# Side-chain changes in a minibinder against a fungal glutaredoxin domain

The target is a glutaredoxin domain-containing protein from Ascomycota, and the binder is a helical minibinder of 77 residues.

Target sequence: MSSAKAKAQNIIDQNGVAVFSKSYCPYCKATKELLSKSGAKFYALELDQIDDGADIQNALAEMTSQRSVPNIFINKQHIGGNSDLQALKKDDLKSKLTAASAL

Starting binder: SDEDAGNMTDEELKEAVMELYMELKRLIERREITERQIRARVARMKRKVRKHPQLIRVLEDMREDLLRLYEKVKRAQ

Folding the sequences together gives this model.
Amino acid sequence: MSSAKAKAQNIIDQNGVAVFSKSYCPYCKATKELLSKSGAKFYALELDQIDDGADIQNALAEMTSQRSVPNIFINKQHIGGNSDLQALKKDDLKSKLTAASAL
Amino acid sequence: SDEDAGNMTDEELKEAVMELYMELKRLIERREITERQIRARVARMKRKVRKHPQLIRVLEDMREDLLRLYEKVKRAQ
Repeated sequence: MSSAKAKAQNIIDQNGVAVFSKSYCPYCKATKELLSKSGAKFYALELDQIDDGADIQNALAEMTSQRSVPNIFINKQHIGGNSDLQALKKDDLKSKLTAASAL
Repeated sequence: SDEDAGNMTDEELKEAVMELYMELKRLIERREITERQIRARVARMKRKVRKHPQLIRVLEDMREDLLRLYEKVKRAQ
């Protein structure tokens, strides 16, 4: 397992909600706003601001078939991007966040 | 004056960077912009934020991400 893949997996495993993000992406901002409005605890890693961000993004693409950001995980489950998160019904999102101990 | 650009808050500059990203992404997806134009638009914003090293780094990552998208869109034809 690559160092970047191990790092991505650890972040997914250690956080009820993990958002792999880029600081200039309005979709990443929208994801954080929804999670905040929902009362969720979440961890966001800004890939554009760390030296190994590109390696982590490549690892996420391998793991999930999604290179794009935001790349969102709740309770270790790959949710997808902002549109996938926004498409969850409010009760489903709340249930997922509860299961992740993120409320 | 040039004080208008120098008087923009960090939040206003970050918003401008986000707006540029979305504009360029849209133009790339519509095949309405060239690689040269992408690079020129990013360079222009880098000059605007030249006193903000963190935003320079952000714009460099943004440029590479947009160029990756540009190549993906071109190859899809």

The site comprises the target's Lys22 to Tyr27, Lys29, Asp48 to Asp51, and Arg67. From binder helix 2, Met18, Tyr21 and Met22 cover the patch around the target's Tyr24 and Pro26. From helix 4, Val58 and Met62 also lie against Tyr24, while Arg57 pairs with the target's Asp51, and Asp61 and Asp65 with its Lys22. All structures and outcomes here are computed predictions, with no experimental measurement behind them.

Each round alters the best design so far and is compared with it. Changed residues always belong to the binder.

## Lys46Met

Lys46Met leaves predicted binding essentially unchanged and is not kept. Neither side chain at this helix 3 position makes lasting contact with the target.

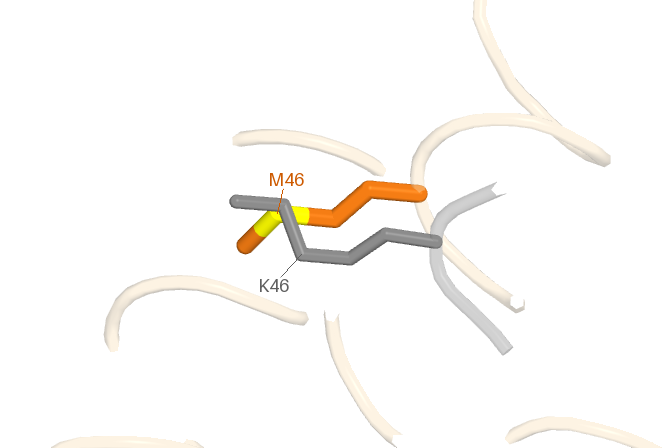
Lys46Met, with the old side chain gray and the new one orange; target residues, blue in these close-ups, are too distant to appear here. Only one of the repeated predictions is pictured each time, with dashes for its possible hydrogen bonds; the discussion ignores those that don't recur across predictions.

## Tyr21Lys/Arg68Ile

Tyr21Lys/Arg68Ile is a far poorer predicted binder, with no reliable placement on the target. Tyr21 had rested against the target's Tyr24, Cys25 and Pro26, and Arg68 beside its like-charged Arg67. Replacing a ring with a charge on a nonpolar patch may outweigh any relief of repulsion, though the changes cannot be separated.

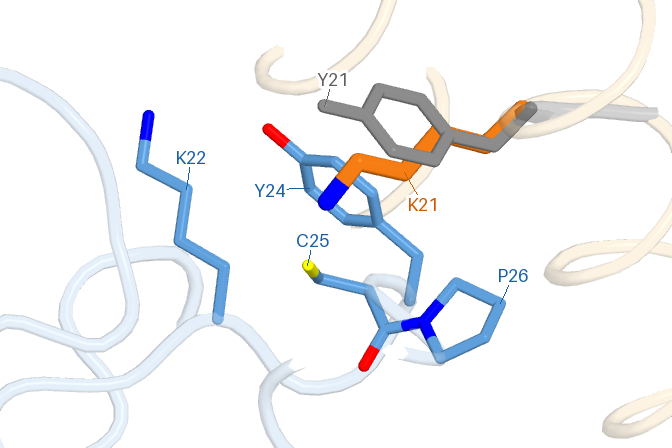
Tyr21Lys overlaid on the earlier pose, with target Lys22, Tyr24, Cys25 and Pro26.

## Asp61Tyr/Arg68Ser

Asp61Tyr/Arg68Ser comes out far behind in the prediction, and its binding mode is uncertain. Asp61 had formed a salt bridge with the target's Lys22 and a hydrogen bond to Tyr24. A bulky, neutral tyrosine cannot supply that charge, although losing Arg68 may also contribute.

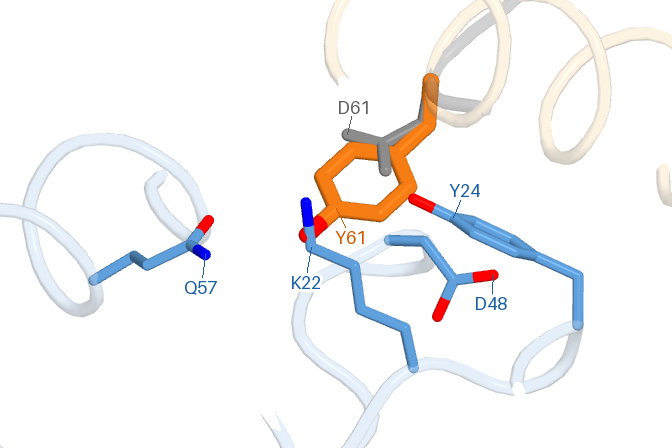
Asp61Tyr overlaid on the earlier pose, with target Lys22, Tyr24, Asp48 and Gln57.

## Arg57Glu/Val58Thr

With Arg57Glu/Val58Thr, the design falls far behind in the prediction and has no dependable pose. Glutamate would put a negative charge where arginine paired with the target's Asp51, plausibly causing repulsion. The effect of threonine, replacing valine against the target's Tyr24, is not isolated.

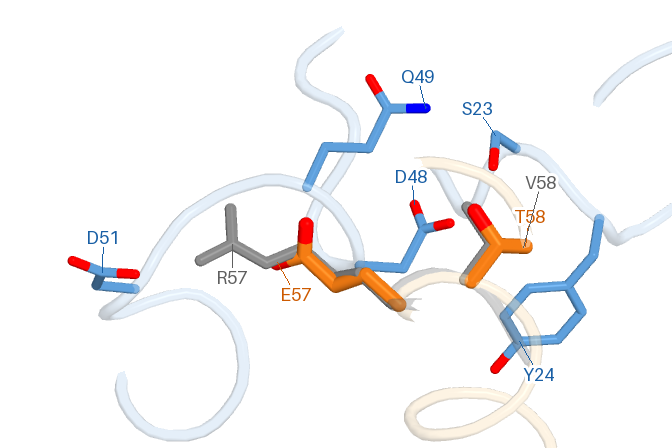
Arg57Glu/Val58Thr overlaid on the earlier pose, with target Ser23, Tyr24, Asp48, Gln49 and Asp51.

## Asp10Pro

Asp10Pro is a better predicted binder and is carried forward. Neither residue holds a contact with the target, so the interface offers no explanation. Proline often suits the beginning of a helix and may stabilize helix 2.

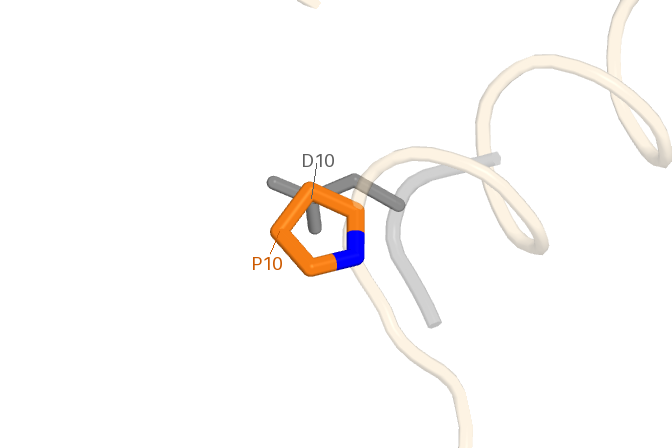
Asp10Pro, with no target residue near enough to draw.

## Arg31Gly/Glu60Lys

Arg31Gly/Glu60Lys comes out ahead in the prediction, and both changes are kept. Position 31, in a loop, and position 60, in helix 4, have no lasting target contact before or after. Elsewhere, the binder's Gln54 now meets the target's Gln49, and Met22 regains its packing against Tyr27. The benefit appears indirect and cannot be assigned to either change.

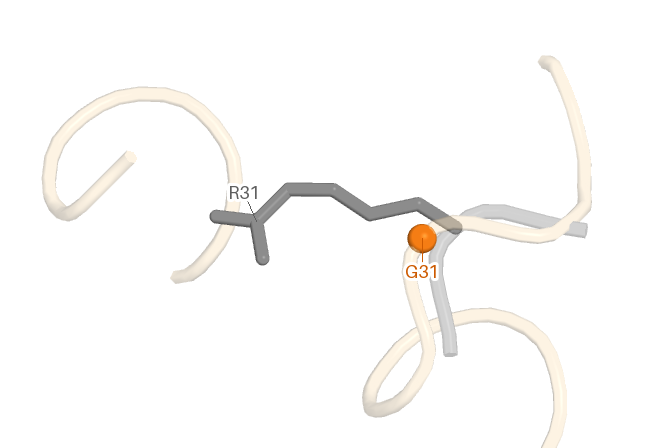
Arg31Gly, with no target residue near enough to draw.

## Met22Leu/Arg57Lys

Met22Leu/Arg57Lys is a poorer predicted binder. The shorter, branched leucine only grazes the target's Pro26 and Tyr27, against which methionine packed. Lysine preserves the salt bridge to the target's Asp51 but loses arginine's hydrogen bond to the Gln49 backbone. Either loss could matter, and a renewed bridge from binder Asp65 to target Lys22 does not compensate.

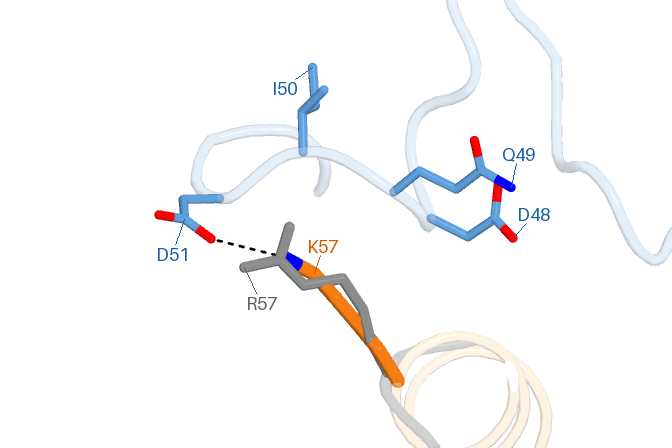
Arg57Lys with target Asp48, Gln49, Ile50 and Asp51.

## Tyr21Phe/Gln54Asn

The prediction places Tyr21Phe/Gln54Asn behind. Phenylalanine retains the target's Tyr24 and Pro26 but loses Cys25, and the shorter asparagine no longer reaches Gln49. The binder's Met22 also leaves the target's Tyr27. These packing losses may together outweigh new contacts from binder Arg57 and Asp65.

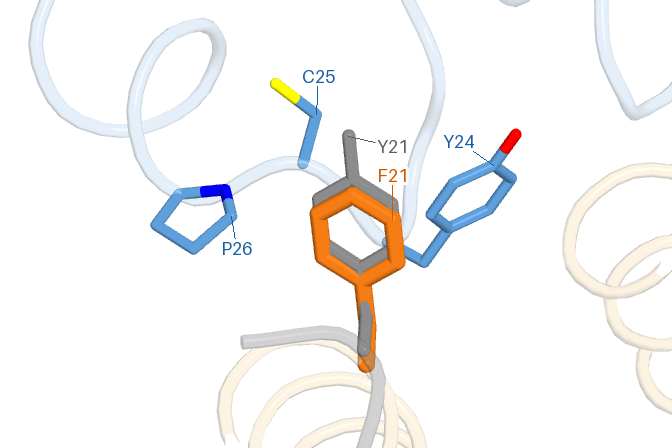
Tyr21Phe with target Tyr24, Cys25 and Pro26.

## Asp61Leu/Asp65Leu

Asp61Leu/Asp65Leu is a much poorer predicted binder and cannot be placed with confidence. Both acidic groups near the target's Lys22 disappear, along with the hydrogen bond to Tyr24. Asp65 was only marginally engaged in the best design so far, making the loss of Asp61 the likelier cause.

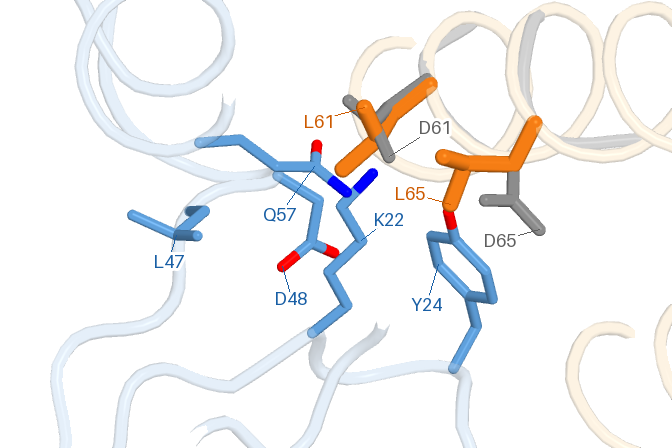
Asp61Leu/Asp65Leu overlaid on the earlier pose, with target Lys22, Tyr24, Leu47, Asp48 and Gln57.

## Gln54Met/Arg57Ser

Gln54Met/Arg57Ser ends far behind in the prediction, and the binder shifts on the target. The original pair held the target's Gln49 and Asp51; now methionine lies against Tyr24, which serine merely brushes. Releasing the Gln49 region probably allows the shift, though neither change is tested alone.

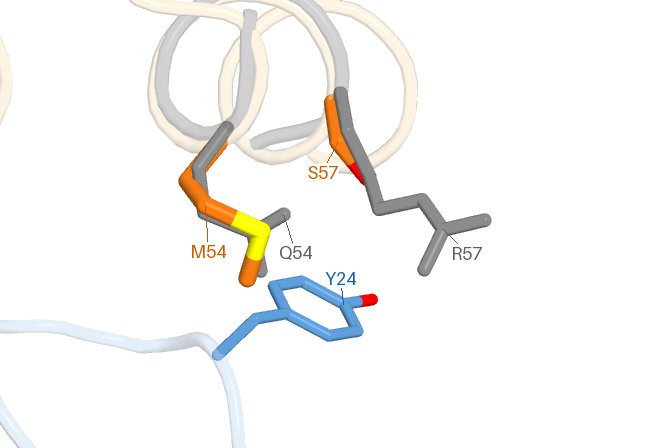
Gln54Met/Arg57Ser with target Tyr24, the old binder overlaid on the new pose.

## Met22Glu

Met22Glu alone makes a far poorer predicted binder, without a trustworthy pose. Methionine had covered the target's Pro26 and Tyr27. A carboxylate there would probably shed water without finding a compensating charge.

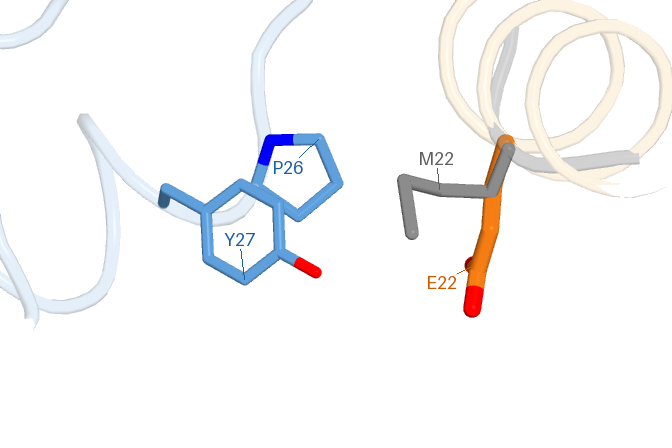
Met22Glu overlaid on the earlier pose, with target Pro26 and Tyr27.

## Met22Arg

Met22Arg also comes out far behind in the prediction. Arginine still contacts the target's Pro26 but loses Tyr27. With both charges disfavored and leucine making little contact, the position seems to need a long, flexible, nonpolar side chain.

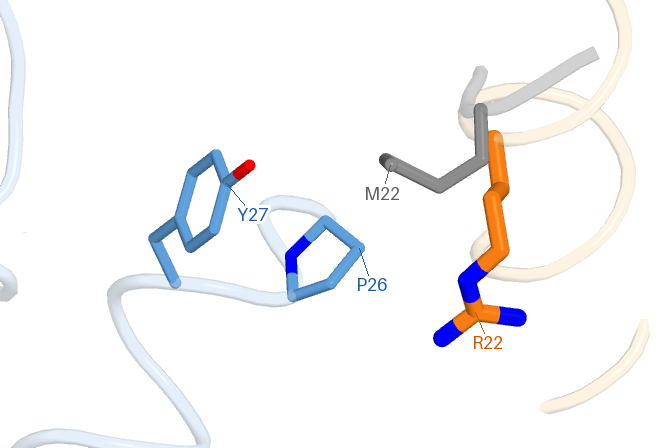
Met22Arg with target Pro26 and Tyr27.

## Asp61Glu

Although it conserves charge, Asp61Glu is a much poorer predicted binder. Glutamate still touches the target's Asp48 but loses the salt bridge to Lys22 and the hydrogen bond to Tyr24, which binder Asp65 takes up. The binder's Arg68 approaches the like-charged Lys22, and Gln54 leaves the target's Gln49. One extra methylene apparently misplaces the carboxylate.

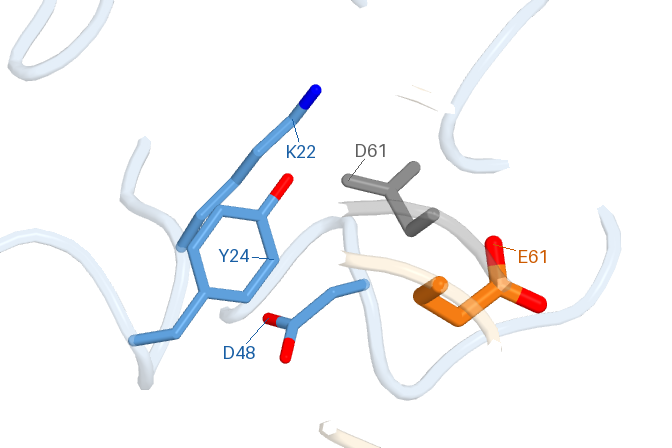
Asp61Glu with target Lys22, Tyr24 and Asp48.

## Val58Ser

Val58Ser comes out far ahead in the prediction and becomes the best design so far. Serine keeps valine's packing against the target's Tyr24 and adds hydrogen bonds to Ser23, Asp48 and Gln49. The binder's Gln54 gains a backbone hydrogen bond with Gln49, while Met18 loses the target's Pro26. A small hydroxyl side chain seems to satisfy polar groups that valine could not. Threonine also has a hydroxyl, but its earlier result is confounded by Arg57Glu.

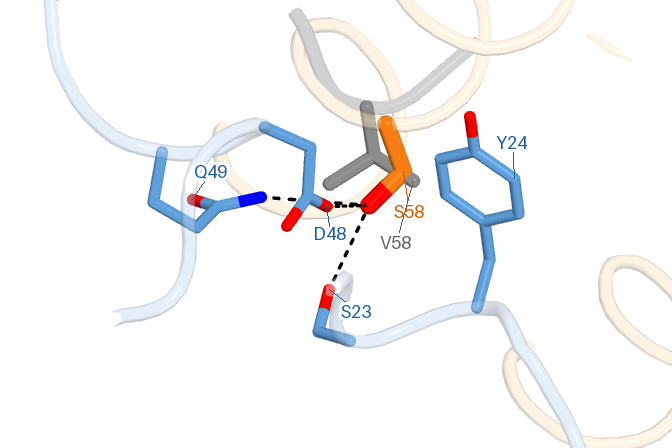
Val58Ser with target Ser23, Tyr24, Asp48 and Gln49.

## Arg57Met

Arg57Met is about level in the prediction and is not adopted. Methionine still packs against the target's Gln49 but gives up the hydrogen bond to its backbone and the salt bridge to Asp51; binder Met18 regains the target's Pro26. With Ser58 present, packing at position 57 therefore appears sufficient without the charge.

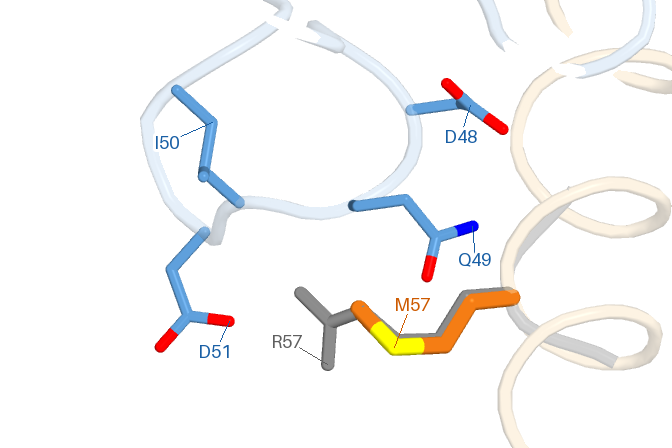
Arg57Met with target Asp48, Gln49, Ile50 and Asp51.

## Ser58Gln

Ser58Gln yields a far poorer predicted binder. Glutamine rests against the target's Ser23 and Tyr24 but forms none of serine's hydrogen bonds, and added packing from binder Met18 and Tyr21 does not offset this. Its amide probably extends too far to meet the same partners.

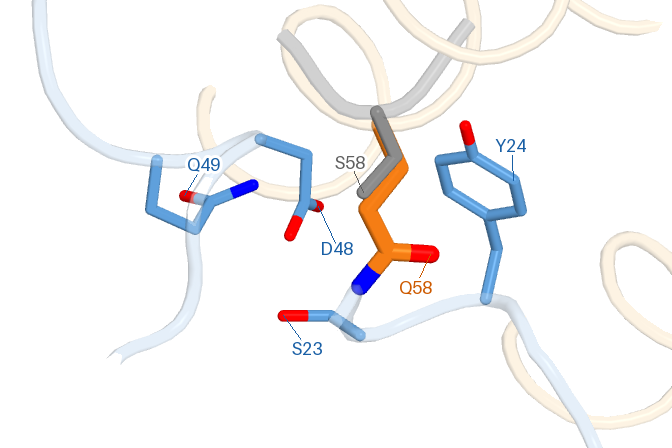
Ser58Gln with target Ser23, Tyr24, Asp48 and Gln49.

## Tyr21Leu

Tyr21Leu drops far behind in the prediction. Leucine contacts the target's Tyr24 but misses Pro26, and binder Arg57 loses its hydrogen bond to the target's Gln49 backbone. Nonpolar character alone seems insufficient; an aromatic ring probably has the breadth to span the patch.

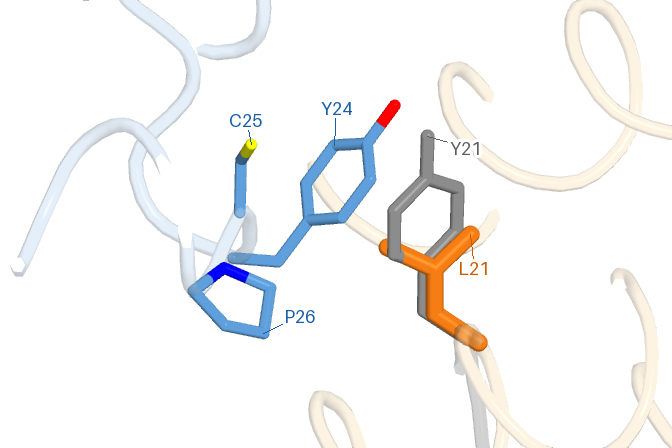
Tyr21Leu with target Tyr24, Cys25 and Pro26.

## What the predictions favor

The best design overall carries Asp10Pro/Arg31Gly/Val58Ser/Glu60Lys. It is a far better predicted binder than the starting design, and its interface is modelled with confidence.

Final binder: SDEDAGNMTPEELKEAVMELYMELKRLIERGEITERQIRARVARMKRKVRKHPQLIRSLKDMREDLLRLYEKVKRAQ

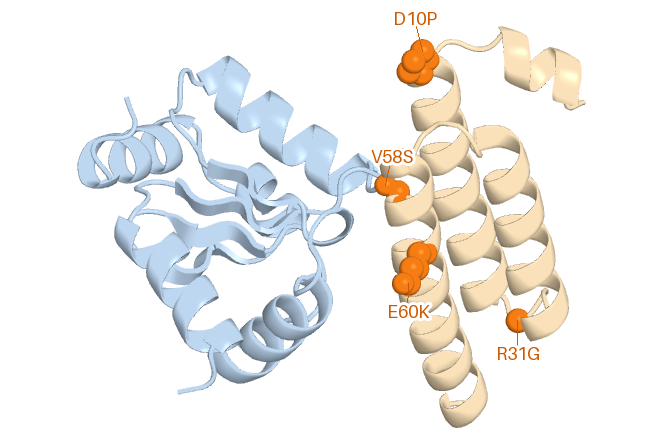
The final complex, with the target pale blue, the binder pale orange and the side chains that differ from the start as orange spheres.

The predictions favor nonpolar cover for the target's Tyr24, Pro26 and Tyr27, provided by an aromatic residue at binder position 21, preferably tyrosine, and methionine at 22. The binder's Met18 and Met62 add packing on Tyr24 but were never varied. Beside this patch, short polar side chains are preferred: serine at 58 for the target's Ser23, Asp48 and Gln49, and aspartate at 61 for its Lys22 and Tyr24, with binder Asp65 also pairing with Lys22. Long side chains at 54 and 57 pack against the target's Gln49, and the charge at 57 appears dispensable once Ser58 is present.

The predictions argue against charge at binder position 22, leucine at 21, glutamine at 58 and replacement of Asp61, even by glutamate. On the weaker evidence of paired changes, they also disfavor lysine at 21, a shorter residue at 54, and an acidic or very small one at 57.